# Reading mutations in a nanobody against an SRPBCC protein

The target is an SRPBCC family protein from Rubrobacteraceae: MTTEGITVAQQVRESIELQAPLQDVFAYWSNFENFPSFMSNVEEVRMTGQDTSHWKVKGPLGKTVQFDAKTTEMDPGRGIGWNTVDGDVSTSGEARFEEVAPGRTRVDVTMNYSDPPGGAVGEAVANVLSNPERNLKEDLQNFAKIVERGELGGPGAQSPSR

The starting binder is a 121-residue nanobody: EVQLVESGGGLVQPGGSLRLSCAASGRTSGLPVMGWFRQAPGKGRELVASILTRDGDAYYPDSVEGRFTISRDNAKRMVYLQMNSLRAEDTAVYYCAAEPPLFFGFFYVYWGQGTQVTVSS

The predicted pose of the binder on its target:
């Protein structure tokens, strides 16, 4: 059995089901400038081109980090994919959208790191300040609150309570 | 595969100074933020300084502002904490920390092993 220091990609997956049509959920997510409304760490996203965007994100060390991202998939009714650009750490992600019943949508979010922090044998990684699965789950729950308020249509949109 | 190794801790009298160093090795490209936390006995870790590696912009909490200075040398993969006017309440284990680029609020923090700073008369 060979156990030489193989680097293993780390994957974080979370999902949520929402009482909203898939088209409306997808449209909200496809505009990354909406992400600050439910992603607690995302301070700002600006679309810079058809498939490029600029992000401001605040992490646990208290500084706002800026980076660019490229959209790798924007497929209505199926999914959205993205990569960070300009870095040695490769991060990619996707969101998949599935209608699980009339007017109900499941969103599955997967994030991949090809060289995860502390992945090789003999390194210690302490994630004492955060839990990425828990943080992603809480952000998806914040999105569910937007859906419950009928706010997928933007400012002033209201859905009748049903 | 990022490793952070601290050095420079020790025993010092109140009012004294120490300079902590943090050597980063492995895949250290794409570490946009680095910093220092400390943990006193029986307490949680607290942030005491952080720095953007790209432009050197730093943050300090009020408890250390004006006394501590964080700096970096990207070519040597080093981060430093200059601690002046040390007080007994600065006694703690000091940890170097770094974060990789983040999406969707993902937070990974790389940690060093820690170095003890003791301020005692």
């Amino acid at each position: 059995m060979t156990t030489e220091g193989i680097t293993v990609a780390q994957q974080v997956r979370e999902s949520i089901e929402l009482q909203a049509p898939l088209q409306d959920v997808f449209a909200y997510w496809s505009n990354f400038e909406n992400f600050p409304s439910f992603m607690s760490n995302v301070e700002e996203v600006r679309m810079t081109g058809q498939d490029t965007s600029h992000w401001k994100v605040k992490g646990p060390l208290g500084k706002t980090v800026q980076f660019d991202a490229k959209t790798t998939e924007m497929d209505p009714g199926r999914g959205i994919g993205w990569n960070t650009v300009d870095g040695d750490v490769s991060t990619s992600g996707e969101a998949r959208f599935e209608e699980v019943a009339p007017g109900r949508t499941r969103v599955d979010v997967t994030m991949n790191y090809s060289d995860p922090p502390g992945g090789a044998v003999g390194e210690a990684v302490a994630n004492v300040l955060s839990n990425p699965e828990r943080n992603l789950k809480e952000d998806l729950q914040n999105f569910a609150k937007i859906v419950e308020r009928g706010e997928l249509g933007g400012p002033g949109a209201q859905s009748p309570s049903r | 595969e990022v490793q952070l190794v601290e050095s420079g801790g020790g025993l010092v009298q109140p009012g004294g100074s120490l300079r902590l160093s943090c050597a980063a090795s492995g895949r250290t490209s794409g570490l946009p933020v680095m910093g220092w936390f400390r943990q006193a006995p029986g307490k949680g870790r607290e942030l005491v300084a952080s720095i953007l590696t790209r432009d050197g912009d730093a943050y300090y909490p009020d408890s250390v502002e004006g006394r501590f200075t964080i700096s970096r040398d990207n070519a040597k993969r080093m981060v430093y904490l200059q601690m002046n006017s040390l007080r007994a309440e600065d006694t703690a284990v000091y940890y170097c920390a770094a974060e990789p680029p983040l999406f969707f609020g993902f937070f990974y923090v790389y940690w060093g092993q820690g170095t003890q700073v003791t301020v005692s008369s």

At the site, the binder's CDR3 reaches among hydrophobic residues on the target's strands and helices, including Phe35, Trp55, Phe67, Trp82 and Met111. Binder framework and CDR residues surround target Leu61, while CDR1 meets target Asp88 and Asp115. Numbering is sequential along each chain, not an antibody scheme. All structures and binding outcomes here come from computational prediction, not measurement.

## Design 1

Problem: Would dropping Leu102→Val from the panel mean missing a better binder?

Solution: Yes, keep it; it is predicted to bind better than the start and becomes the current lead. In CDR3, leucine only grazes target Val57 and Phe67, and valine grazes these and Thr91. Farther away, binder Thr28 and Ser29 gain backbone hydrogen bonds to target Asp88. The smaller side chain may let the loops settle differently, since local contacts explain little.

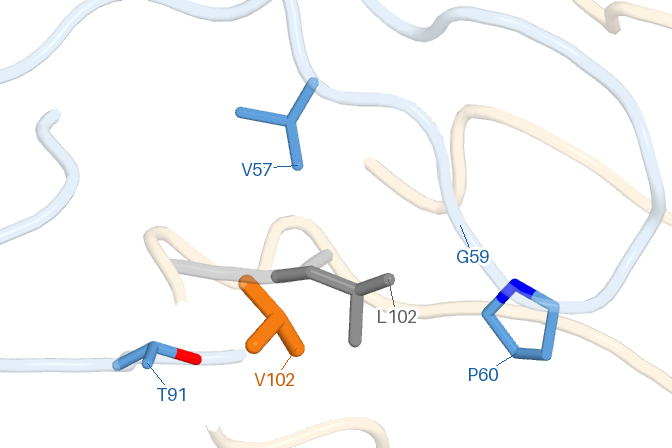
Leu102→Val near target Val57 and Thr91, with the old side chain gray, the new one orange and target residues blue. Each close-up shows one of several predicted models, with close polar atoms joined by dashes; some don't hold up in repeat predictions, and the text doesn't count them.

## Design 2

Problem: What does Gly105→Trp do to affinity for the target?

Solution: It lowers predicted affinity, so glycine stays. This CDR3 glycine barely meets the target. Tryptophan reaches target Trp29, Met39, Trp82 and Met111 and hydrogen-bonds to Asp139, but CDR1 loses hydrogen bonds to target Asp88. Fitting the ring may displace the binder enough to outweigh the new contacts.

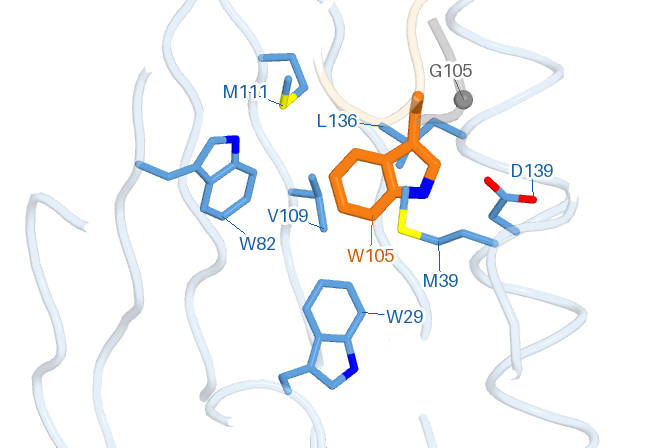
Gly105→Trp with target Trp29, Met39, Trp82, Met111 and Asp139.

## Design 3

Problem: Is Gly105→Arg likely to strengthen binding?

Solution: No, predicted binding is far weaker, and the mutation is discarded. Glycine lies near target Asp139, a conceivable partner for arginine, yet the model cannot place this variant reliably. Both substitutions suggest that the loop needs glycine's small size or flexibility.

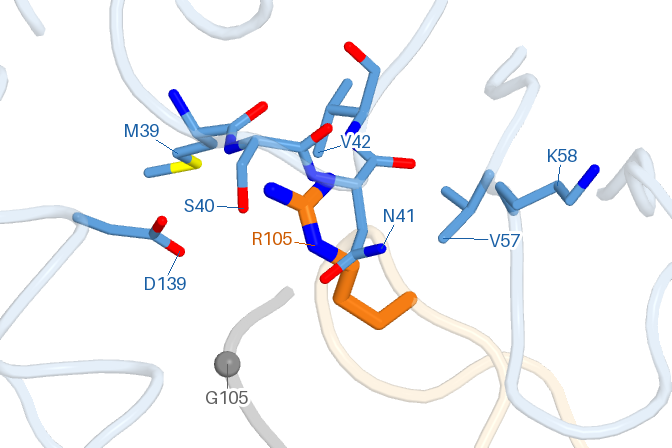
Gly105→Arg laid onto the earlier design's pose, near target Met39, Asn41 and Asp139.

## Design 4

Problem: Briefly, how does Ala98→Ile affect binding?

Solution: It impairs predicted binding, so alanine stays. At the base of CDR3, either residue only brushes target Leu61. Binder Arg27 loses its hydrogen bond to the target Asp88 backbone, suggesting an indirect cost of the added bulk.

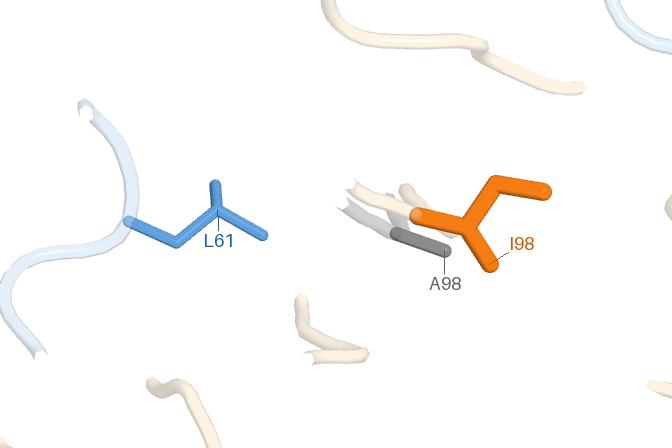
Ala98→Ile beside target Leu61.

## Design 5

Problem: After Glu99→Thr, does binding go down?

Solution: Yes, it goes down in the model, and glutamate stays. This CDR3 residue lies along target Gly59, Pro60 and Leu61. Threonine makes no lasting contact, the binder shifts, and CDR1 hydrogen bonds to target Asp88 disappear. The shorter side chain probably cannot reach the target loop.

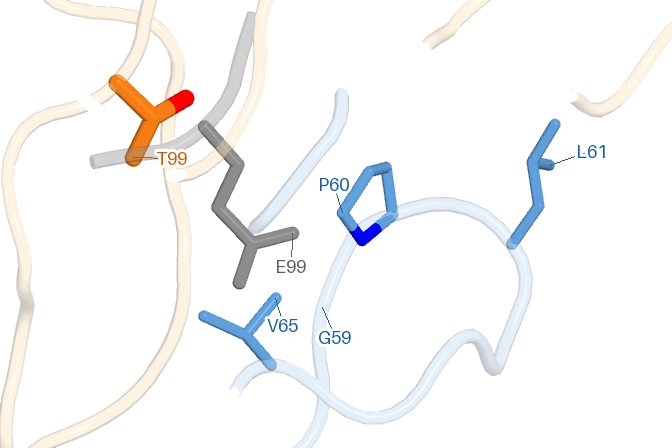
Glu99→Thr near target Gly59, Pro60 and Leu61.

## Design 6

Problem: Would dropping Val33→Leu + Glu99→Asn mean missing a better binder?

Solution: No, drop it; predicted binding declines steeply. In the current lead, CDR1's Val33 touches target Leu61, Lys63 and Val65, and Glu99 adjoins the same loop. The variant has no dependable modelled placement. Leucine may crowd the loop or asparagine may fall short, but their effects cannot be separated.

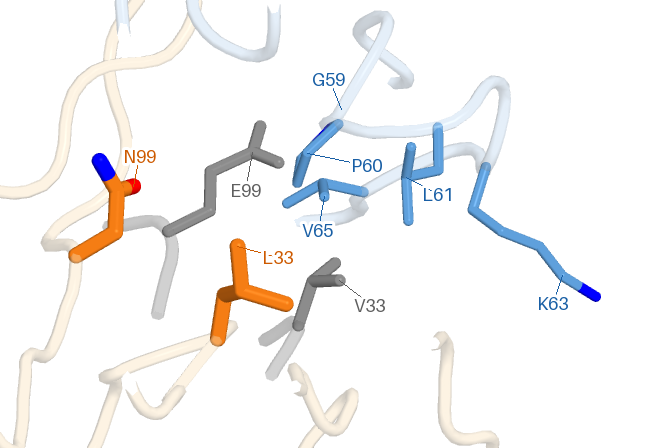
Val33→Leu + Glu99→Asn with target Pro60, Leu61, Lys63 and Val65.

## Design 7

Problem: What does Ser29→Asp do to affinity?

Solution: It lowers computed affinity, so serine stays. This CDR1 serine hydrogen-bonds to target Asp88 through its backbone. Aspartate still touches Asp88 but loses those bonds and brings negative charges together, so repulsion is a plausible cause.

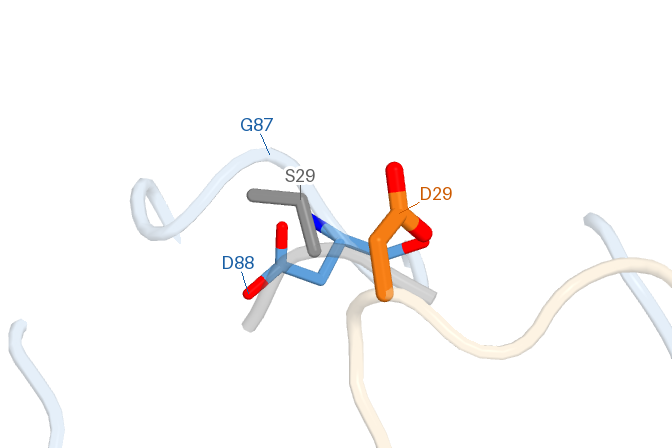
Ser29→Asp beside target Gly87 and Asp88.

## Design 8

Problem: Is Val33→Asp likely to strengthen binding?

Solution: No, it is predicted to weaken binding greatly and is discarded. No reliable complex emerges. Valine covers target Leu61, Lys63 and Val65, and burying a carboxylate against this largely nonpolar surface probably costs more than the lysine's charge can repay.

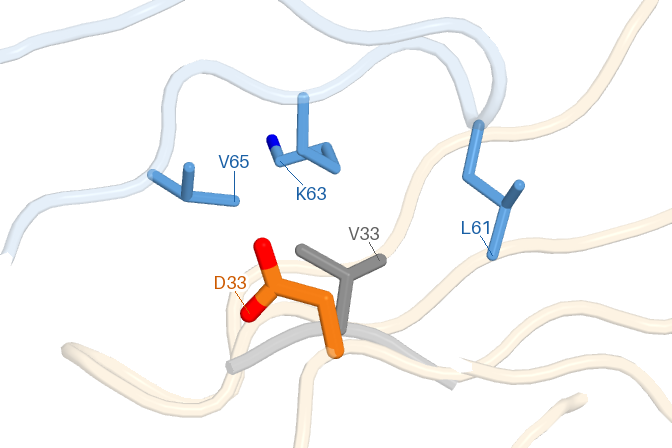
Val33→Asp laid onto the earlier design's pose, with target Leu61, Lys63 and Val65.

## Design 9

Problem: Briefly, how does Phe106→Tyr affect binding?

Solution: It improves predicted binding, and this design becomes the current lead. In CDR3, phenylalanine contacts target Gln10, Val12, Tyr113 and Pro132. Tyrosine keeps Pro132, moves against Asn135 and Leu136, and hydrogen-bonds to Asp139. Its hydroxyl likely suits this partly polar surface.

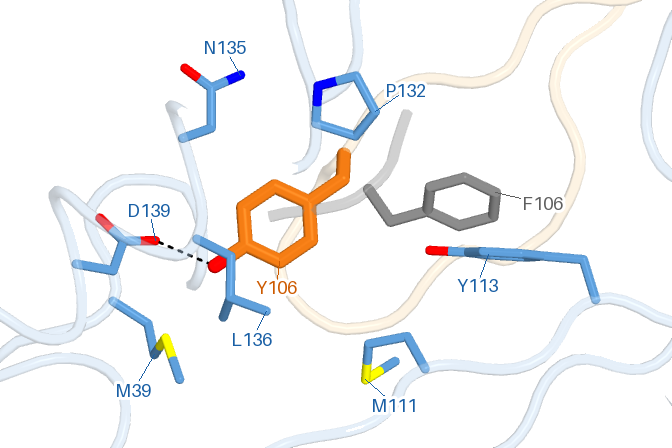
Phe106→Tyr with target Pro132, Asn135, Leu136 and Asp139.

## Design 10

Problem: After Met34→Val, does binding go down?

Solution: Yes, predicted binding falls, so methionine stays. Either CDR1 residue hardly touches target Leu61, so direct contacts do not explain the result. Position 34 usually faces a nanobody's core, and shrinking it may disturb binder Val33, which loses contact with target Lys63.

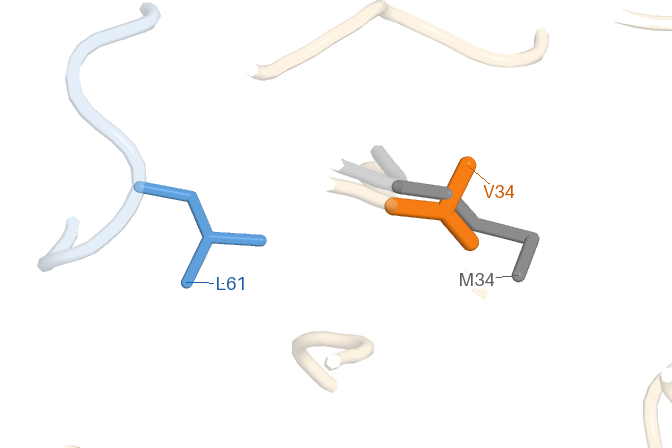
Met34→Val near target Leu61.

## Design 11

Problem: Would dropping Phe104→Leu mean missing a better binder?

Solution: No, drop it; modelled binding declines. Both CDR3 side chains touch target Phe35, Met39, Trp55, Trp82 and Met111, though with leucine CDR1 loses hydrogen bonds to target Asp88. Leucine probably fills this aromatic pocket less fully, even with the same neighbors.

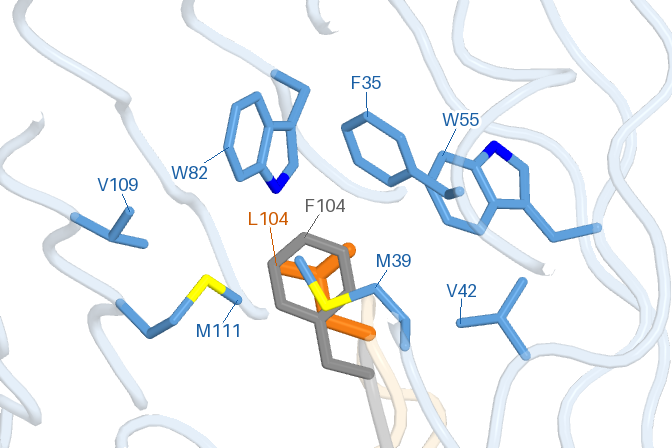
Phe104→Leu among target Phe35, Met39, Trp55, Trp82 and Met111.

## Design 12

Problem: What does Ser29→Tyr + Tyr106→Trp do to affinity?

Solution: The pair lowers predicted affinity and is not kept. Tyr29 gives up serine's hold on target Asp88. Trp106 contacts target Val12, Met111 and Pro132 but lacks the hydrogen bond to Asp139. Either loss could be responsible.

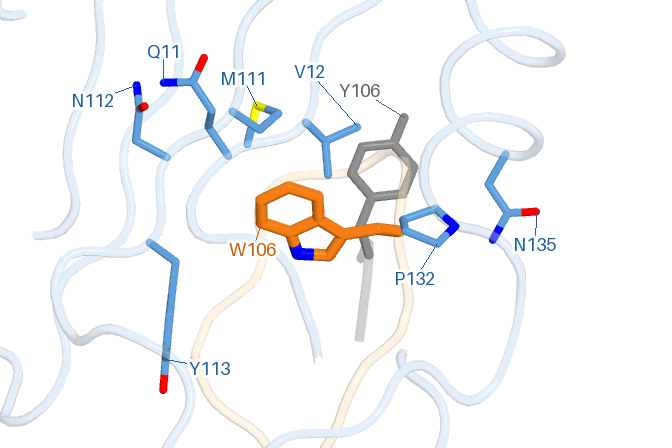
Tyr106→Trp with target Val12, Met111, Pro132 and Asn135.

## Design 13

Problem: Is Ser29→Ala + Tyr106→Val likely to strengthen binding?

Solution: Yes, the model favors it, and it becomes the current lead. Ala29 preserves the backbone hydrogen bonds to target Asp88, which evidently need no serine hydroxyl. Val106 gives up the bond to target Asp139, but touches Val12 and Asn135 and hydrogen-bonds through its backbone to Tyr113. Compact residues may let both backbones fit well, though neither mutation can be credited alone.

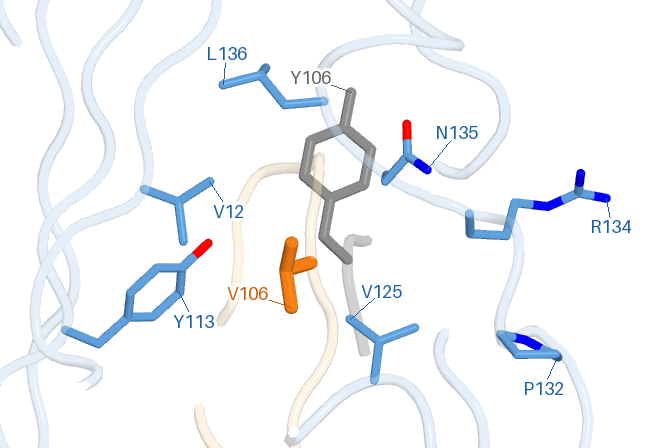
Tyr106→Val with target Val12, Tyr113 and Asn135.

## Design 14

Problem: Briefly, how does Ala29→Pro affect binding?

Solution: It severely impairs predicted binding, so alanine stays. Proline only skims target Gly87 and Asp88, and alanine's hydrogen bonds vanish. Binder Arg27 and Thr28 also lose their bonds to Asp88, and Arg27 its salt bridge with target Asp115. Proline lacks a backbone NH and restricts loop shape, which likely undoes this network.

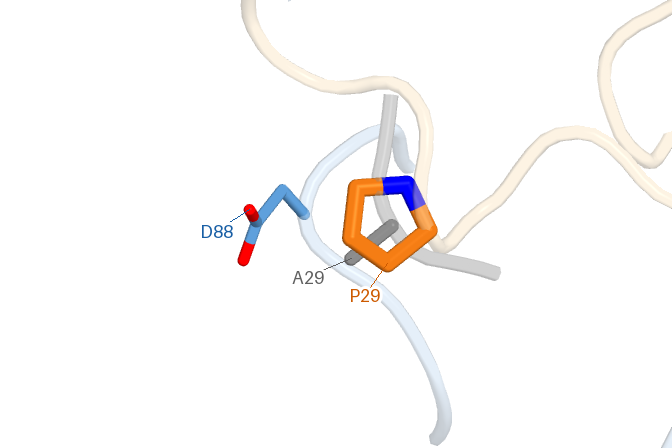
Ala29→Pro beside target Asp88.

## Design 15

Problem: After Phe103→Tyr, does binding go down?

Solution: Yes, predicted binding drops sharply, and phenylalanine stays. This CDR3 ring nestles among target Trp55, Phe67, Ala69, Trp82, Asn83, Thr84, Thr91 and Met111. Tyrosine retains only Thr91, and CDR1 loses hydrogen bonds to target Asp88. The pocket apparently cannot accommodate the added hydroxyl.

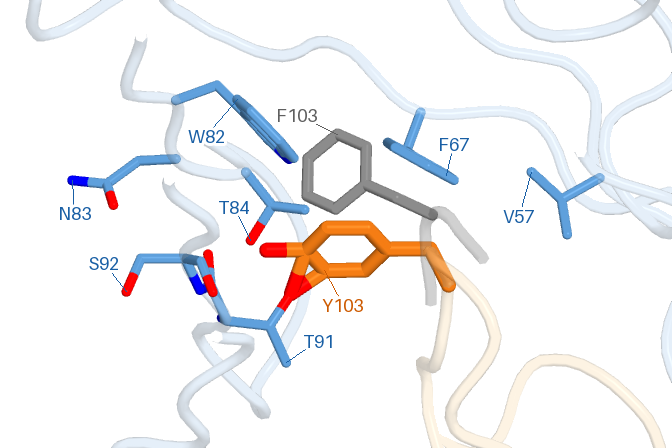
Phe103→Tyr with target Phe67, Trp82, Thr84 and Thr91.

## What this target wants

The best is Design 13, carrying Ser29→Ala + Leu102→Val + Phe106→Val relative to the start. It is predicted to bind far better than the starting nanobody, with a confidently modelled interface.

Final sequence: EVQLVESGGGLVQPGGSLRLSCAASGRTAGLPVMGWFRQAPGKGRELVASILTRDGDAYYPDSVEGRFTISRDNAKRMVYLQMNSLRAEDTAVYYCAAEPPVFFGVFYVYWGQGTQVTVSS

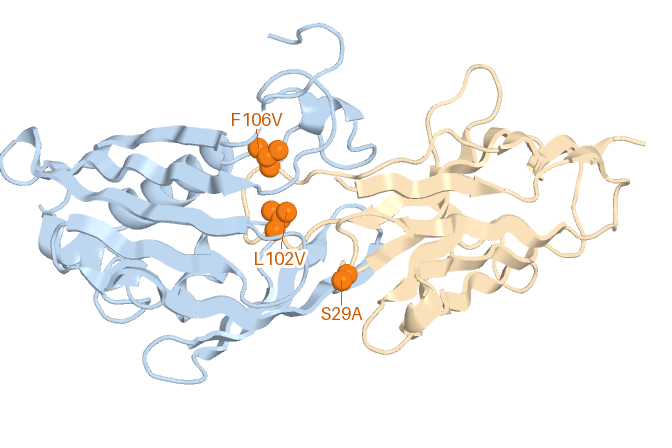
The final complex, with the target pale blue, the binder pale orange and side chains that differ from the start as orange spheres.

In CDR3, the predictions favor phenylalanine at binder positions 103 and 104, filling the hydrophobic pocket around target Trp55, Trp82 and Met111. They favor compact neighbors, Val102 and Gly105. Position 106 is more tolerant: tyrosine outdoes phenylalanine, and valine does better still when paired with Ala29.

Around target Leu61, they favor nonpolar Val33 and the long side chain of Glu99 on the binder. In CDR1, a small, uncharged residue at 29 leaves the backbone free to hydrogen-bond to target Asp88, while binder Arg27 pairs with target Asp115.

The predictions argue against proline or aspartate at binder position 29, aspartate at 33, bulk at 98 or 105, shortening at 34, 99 or 104, and a hydroxyl on the ring at 103.